Q: A target phenylalanine sits among side chains from two loops of a nanobody. The target is a GntR family bacterial regulatory protein from Burkholderia.

Its sequence is: MQGFIETAVGRASESRATRLAQDWRPDFSRIRGHVAFAIADQIEEAIRAGLFRPGDRLPSQQAIADSLGFHPNTVYAAFREVARRGLIKGFAGRGTLVLDYALS

The starting nanobody is: EVQLVESGGGLVQPGGSLTLSCAASGSYFSINRVAWYRQAPGKKRELVAGIMRGGYTDYMDSVKGRFTISRDNAKNSVYLQMNSLRAEDTAVYYCAAFTVIEGYLVTYWGQGTLVTVSS

Predicted structure:
């Protein structure tokens, strides 16, 4: 039985880490200047810090917009910028996924 | 342009309560967030509590459970209810409003209201 104890512990740790990643939101207090670029920078920071791994789904644009009180178009612009940086891509019906930027 | 007027500061004993008010005025503005900051002498200004347009609130750790931020949209006002006040809460309290103009974050500050917690 593969990883019975390890799976239980790993699943608890992964579930907590997954919940933290799905609960992650940009920090409004660190937003300065152009808001779309500021949001994009924080998304990249979270990806490079390992909070989101290749294949992970980002929080939705609407969830981020709601949390920050910004218009959805502002968050869309931020996602376009992160995509331009090669870190994410949108997939119909699957949301926005983090790319394997270390191999790109 | 947004103008902010704070009120409700004063002298209070430890354990006491105060309610701070922040009244916003101005035309054709969309406020994304209102927050209370405080600054004690010789210290950096620090975030105390904030409220987003959608109603979500956040608090610094040391005030959780003692302070409550709320909004009255009809009066264009934000309140900070401060309970169980401590000497460490002594500071000038500032209201800040955050909006986005042409893609840039713009912050408006009030003039501040002094809160003194002393025996």
């Amino acid at each position: 039985m593969q990883g019975f104890i390890e799976t239980a512990v790993g699943r608890a740790s992964e579930s907590r880490a997954t919940r933290l990643a799905q609960d992650w939101r940009p920090d409004f207090s660190r937003i300065r200047g152009h808001v779309a670029f500021a949001i994009a920078d924080q998304i990249e920071e979270a990806i490079r810090a390992g909070l989101f791994r290749p294949g992970d789904r980002l929080p939705s644009q609407q969830a981020i917009a709601d949390s920050l009180g910004f218009h959805p178009n502002t968050v869309y612009a931020a996602f376009r910028e992160v995509a331009r940086r090669g870190l994410i891509k949108g997939f119909a019906g699957r949301g926005t996924l983090v790319l394997d930027y270390a191999l790109s | 342009e947004v103008q902010l007027v704070e009120s409700g500061g004063g002298l209070v004993q430890p354990g006491g309560s105060l309610t701070l008010s922040c009244a916003a005025s101005g035309s054709y503005f969309s406020i994304n967030r209102v927050a209370w900051y405080r600054q004690a002498p010789g210290k950096k200004r620090e975030l105390v509590a904030g409220i987003m347009r959608g109603g979500y609130t956040d608090y610094m750790d040391s005030v959780k459970g003692r302070f409550t931020i709320s909004r009255d949209n009809a009066k264009n006002s934000v309140y900070l209810q401060m309970n169980s006040l401590r000497a460490e809460d002594t500071a000038v309290y500032y209201c800040a409003a955050f909006t986005v103009i042409e893609g840039y974050l713009v912050t408006y500050w009030g003039q501040g209201t002094l809160v003194t917690v002393s025996s």

How do they meet?

A: With each chain numbered sequentially, rather than by an antibody scheme, that residue is Phe28, in a target helix. The site also includes the target's Ile31 to Val35 stretch and a helix ending at Leu68, followed by Gly69 and Phe70. All structures and binding effects here come from computation, not measurement.

Q: Binder Val100, in CDR3, rests against target Val35 and Phe70. Does valine 100 to glutamine make a better, worse or equivalent binder?

A: Equivalent, by prediction. Glutamine keeps both contacts and adds a hydrogen bond to target Thr74. Binder Asn32 gains contact with target Phe28, while binder Leu105 loses target Val35. These changes may cancel, and valine stays.

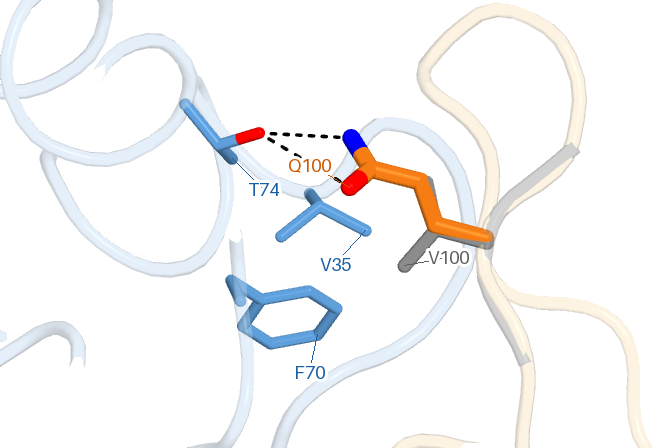
Valine 100 to glutamine, with the old side chain gray, the new one orange, and target Val35, Phe70 and Thr74 blue. The close-ups each come from a single predicted structure, whose polar contacts are dashed; the discussion ignores those that don't recur across predictions.

Q: Binder Tyr104 lies against target Gly33 and His34. Is tyrosine 104 to arginine likely to harm binding?

A: No, it is likely neutral. Arginine keeps only the Gly33 contact, suggesting that the ring's contact with His34 matters little. Tyrosine stays.

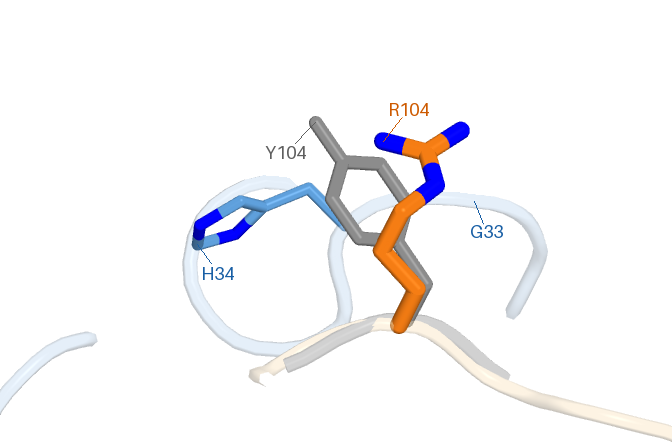
Tyrosine 104 to arginine, with target Gly33 and His34.

Q: Binder Leu105 nestles among target Phe28, Ile31, Val35 and Phe70, and its backbone hydrogen-bonds to that of target Gly33. What happens to binding with leucine 105 to histidine?

A: It likely drops sharply. No reliable bound arrangement emerges, perhaps because a polar ring suits this greasy pocket poorly.

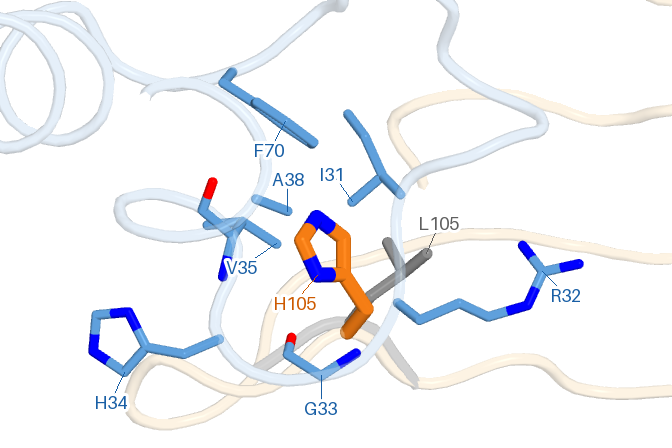
Leucine 105 to histidine, laid onto the earlier pose, with target residues including Ile31, Val35 and Phe70.

Q: In that same pocket, how would you classify leucine 105 to valine: binding increased, decreased or unchanged?

A: Decreased, in the prediction, and the variant cannot be placed with confidence. Valine is hydrophobic but shorter, so it may not reach far enough into the pocket.

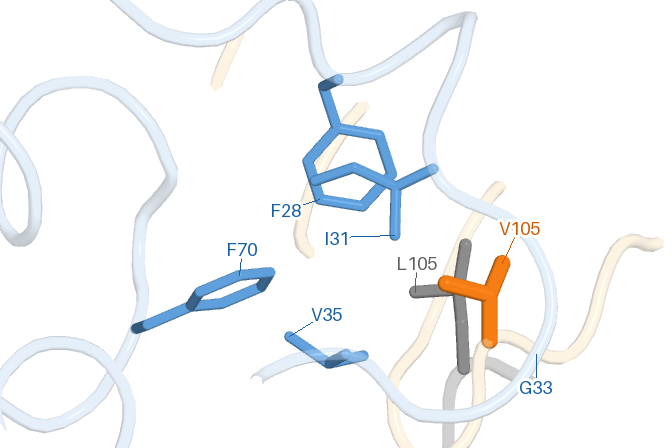
Leucine 105 to valine, with target Phe28, Ile31, Gly33, Val35 and Phe70.

Q: Binder Gly54, in CDR2, has no consistent contact with the target. Does glycine 54 to asparagine disrupt association?

A: No, association is predicted to improve. Asparagine hydrogen-bonds to the backbone of target Asp66, plausibly anchoring CDR2 near the helix end. This variant becomes the best design so far, and Asn54 carries forward.

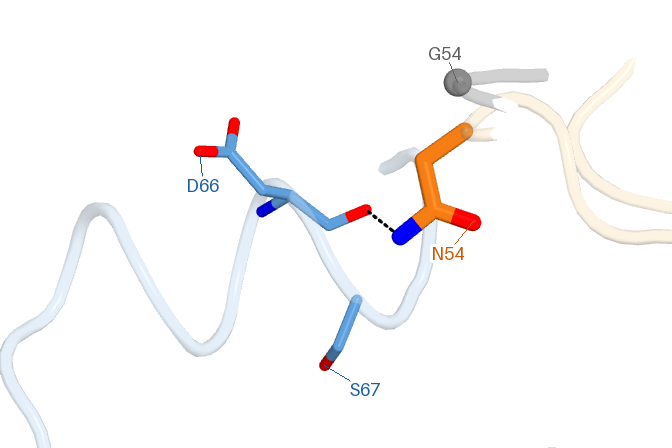
Glycine 54 to asparagine, with target Asp66 and Ser67.

Q: Binder Arg33, in CDR1, leans on target Phe28. Against that new best, is arginine 33 to isoleucine better, worse or equivalent?

A: Worse, as modelled. Isoleucine touches target Phe28 and Leu68, but the binder shifts, and its Asn32 loses contact with target Phe70. A branched side chain may fit here only at a cost to its neighbours.

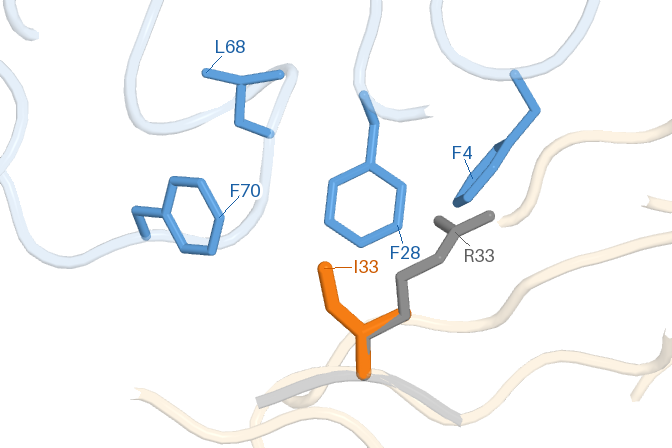
Arginine 33 to isoleucine, with the old binder laid onto the new pose, beside target Phe4, Phe28, Leu68 and Phe70.

Q: Binder Gly103 shares a backbone hydrogen bond with target Val35. Is glycine 103 to valine likely to be harmful?

A: Yes, likely harmful. The bond survives and valine adds contact with target His34, so the contacts don't explain the loss. Possibly valine strains a loop shape that glycine adopts easily.

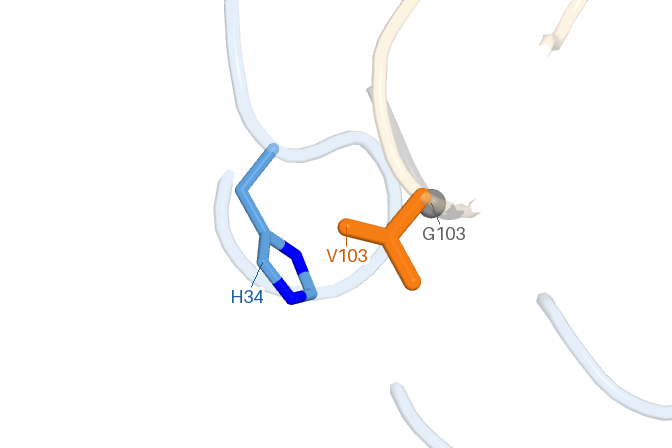
Glycine 103 to valine, with target His34.

Q: Back at the binder arginine beside target Phe28, what happens to binding with arginine 33 to threonine?

A: It likely goes down. Threonine still touches Phe28, but probably covers the ring less well than arginine's long chain and flat, charged tip.

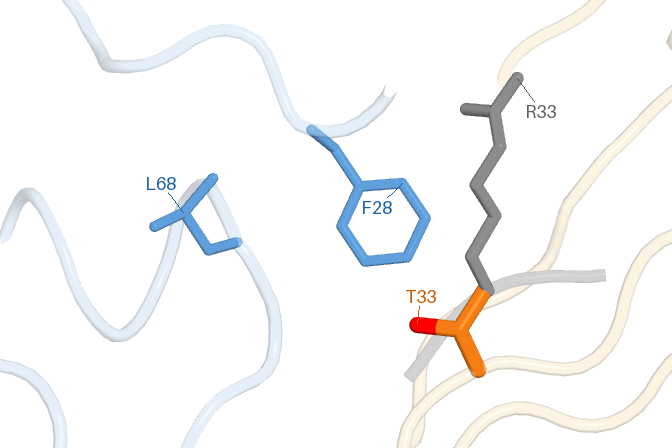
Arginine 33 to threonine, with target Phe28 and Leu68.

Q: In the best design so far, binder Leu105 touches target Phe28, Ile31 and Val35 and bonds to the target's Gly33 backbone. How would you classify leucine 105 to isoleucine?

A: Predicted binding decreases. Those contacts all persist, and binder Asn54 even gains one with target Ser67, so the cause is unclear. Branching closer to the backbone may make the fit less comfortable.

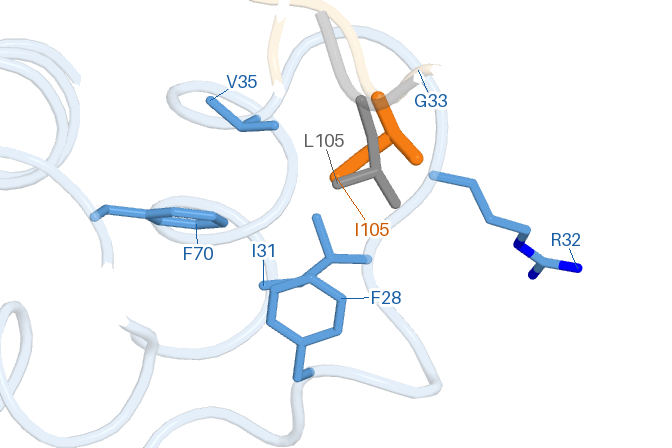
Leucine 105 to isoleucine, with target residues including Phe28, Ile31 and Val35.

Q: Binder Phe98, in CDR3, also meets target Phe28. Does phenylalanine 98 to arginine disrupt association?

A: Yes, association is expected to weaken. Arginine still reaches Phe28, but replacing an aromatic pairing with a charge, close to binder Arg33, may be costly.

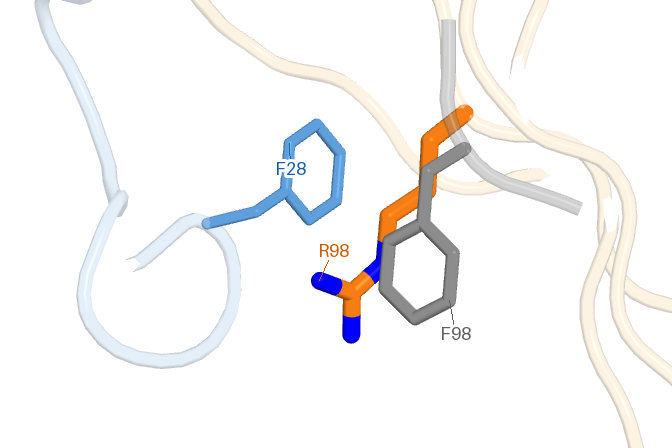
Phenylalanine 98 to arginine, with target Phe28.

Q: How do you evaluate arginine 33 to alanine, again where the binder touches target Phe28?

A: As a far worse binder, by prediction, with no dependable placement on the target. A lone methyl group presumably leaves much of Phe28 uncovered.

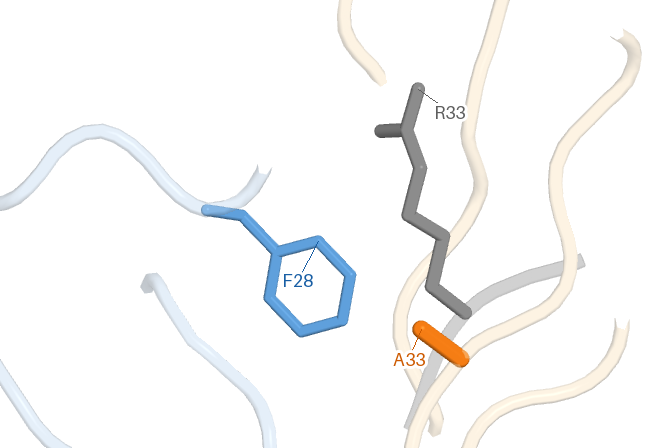
Arginine 33 to alanine, with target Phe28.

Q: Is phenylalanine 98 to valine, replacing the binder ring against target Phe28, likely to be harmful?

A: Yes, likely very harmful. Valine only grazes Phe28, and binder Leu105 loses its backbone bond to target Gly33. The large ring may both cover Phe28 and hold CDR3 in position.

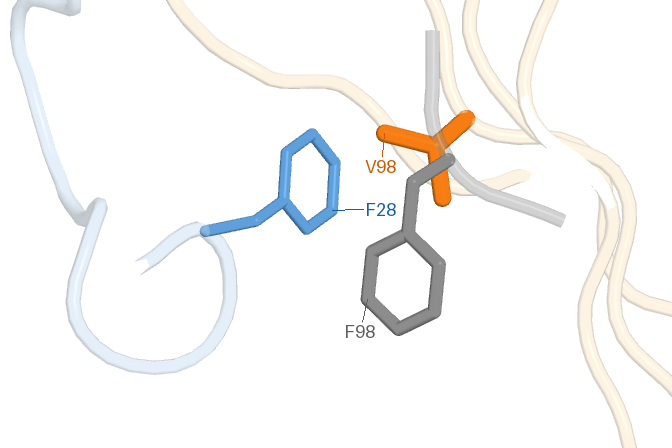
Phenylalanine 98 to valine, with target Phe28.

Q: Binder Met52, in CDR2, contacts target Phe28 and Leu68. What happens to binding with methionine 52 to asparagine?

A: It likely goes up a great deal. Asparagine gives up Phe28, but hydrogen-bonds to the backbone of target Asp66 and Ser67 and sits against target Leu68 and Gly69. Binder Tyr56 also settles onto target Asp66 and Ser67. A helix's closing turn exposes carbonyl oxygens, which a short amide can plausibly satisfy and methionine cannot. With Asn52 and Asn54 together, this becomes the best design so far.

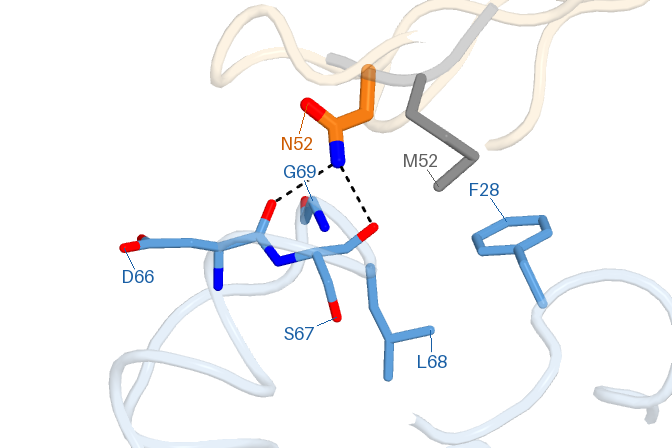
Methionine 52 to asparagine, with target Phe28, Asp66, Ser67, Leu68 and Gly69.

Q: Binder Gly103 still pairs with the backbone of target Val35. How would you classify glycine 103 to alanine?

A: Computed binding is essentially unchanged. Like valine, alanine keeps the bond and touches target His34, but its smaller, unbranched side chain may be easier for the loop to accommodate. Glycine stays.

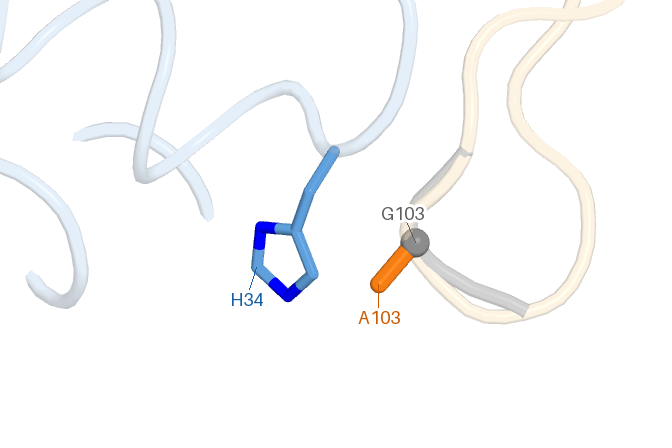
Glycine 103 to alanine, with target His34.

Q: Binder Leu105 now touches target Phe28, Ile31, Val35 and Phe70, with its backbone bond intact. Does leucine 105 to tryptophan disrupt association?

A: Yes, severe disruption is predicted. No convincing complex forms in the model, probably because the double ring is too bulky for the pocket.

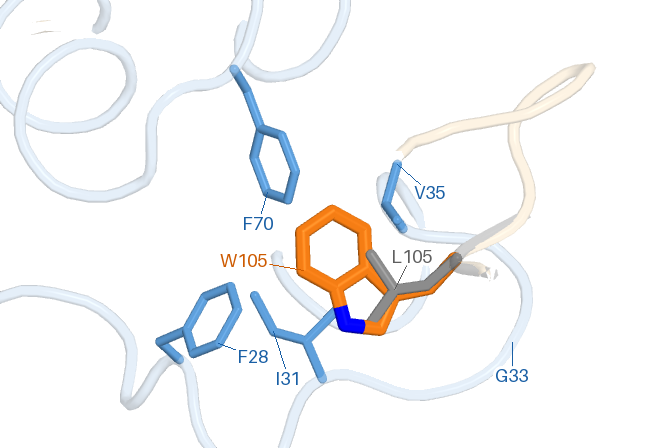
Leucine 105 to tryptophan, with target Phe28, Ile31, Gly33, Val35 and Phe70.

Q: Binder Arg53 rests on target Gly69. Is arginine 53 to serine better, worse or equivalent?

A: About equivalent, as computed. Serine trades that contact for a hydrogen bond to the Gly69 backbone, suggesting that neither length nor charge is essential here. Arginine stays.

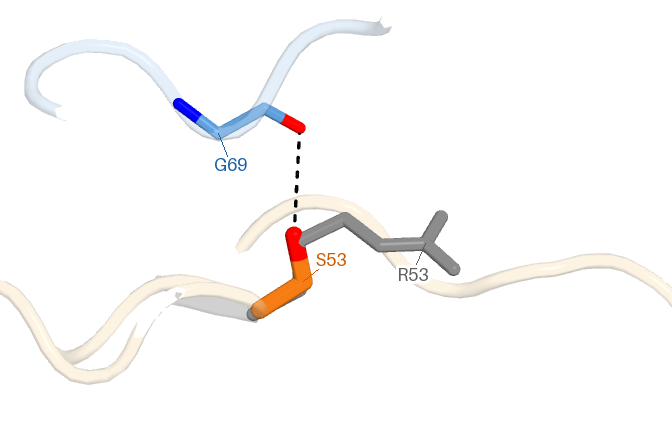
Arginine 53 to serine, with target Gly69.

Q: Is phenylalanine 98 to tyrosine, at the binder's ring contact with target Phe28, likely to be harmful?

A: No, likely neutral. Tyrosine keeps the contact, which, alongside the arginine and valine results, suggests that the aromatic ring is what counts. Phenylalanine stays.

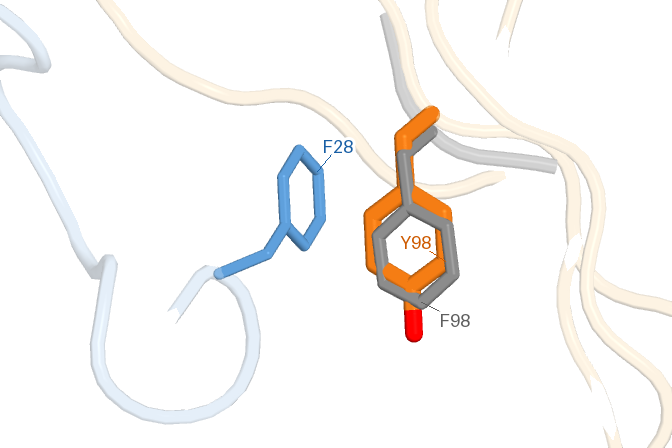
Phenylalanine 98 to tyrosine, with target Phe28.

Q: Returning to the binder leucine among target Phe28, Ile31, Val35 and Phe70, what happens to binding with leucine 105 to phenylalanine?

A: It likely falls steeply. The ring keeps the backbone bond and most contacts, but loses target Phe70 and picks up target Arg32. That swap alone hardly explains so large a drop, though a rigid ring may sit awkwardly in a space that suits leucine.

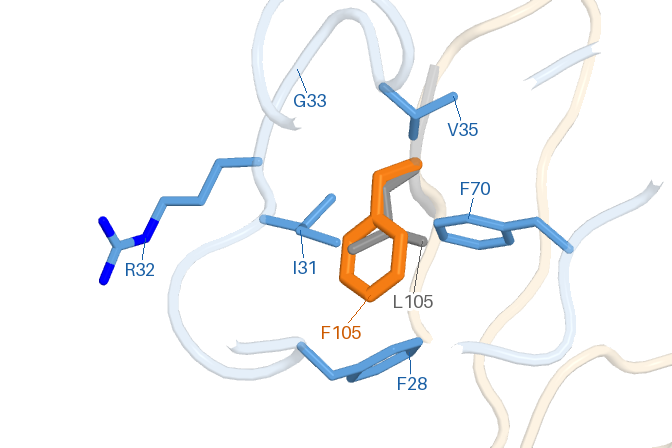
Leucine 105 to phenylalanine, with target Phe28, Ile31, Arg32, Gly33, Val35 and Phe70.

Q: Which design is best overall?

A: The one combining glycine 54 to asparagine with methionine 52 to asparagine. It is predicted to bind far better than the start, with a confidently modelled interface.

Its sequence is: EVQLVESGGGLVQPGGSLTLSCAASGSYFSINRVAWYRQAPGKKRELVAGINRNGYTDYMDSVKGRFTISRDNAKNSVYLQMNSLRAEDTAVYYCAAFTVIEGYLVTYWGQGTLVTVSS

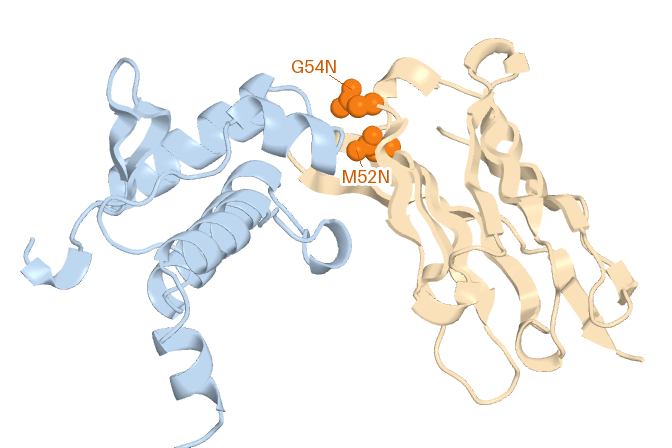
The whole final complex, with the target pale blue, the binder pale orange, and binder Asn52 and Asn54 as orange spheres.

Q: What does this target want from a binder?

A: The predictions favor a closely fitted cover over target Phe28, supplied by binder Arg33, a phenylalanine or tyrosine at 98, and Leu105. That leucine also fills the pocket lined by target Ile31, Val35 and Phe70, where shape appears to matter as well as greasiness. Alongside it, binder Gly103 and Leu105 make backbone hydrogen bonds with target Val35 and Gly33.

At the target's helix end, the predictions favor short amides that bond to backbone: binder Asn52 and Asn54 around target Asp66 and Ser67, with binder Asn32 already reaching target Gly69. Binder positions 53, 100 and 104 each tolerate the one substitution tried. The changes to avoid in the binder, by these predictions, are shorter side chains at 33, losing the ring at 98, valine at 103, and a smaller, differently branched or aromatic residue at 105.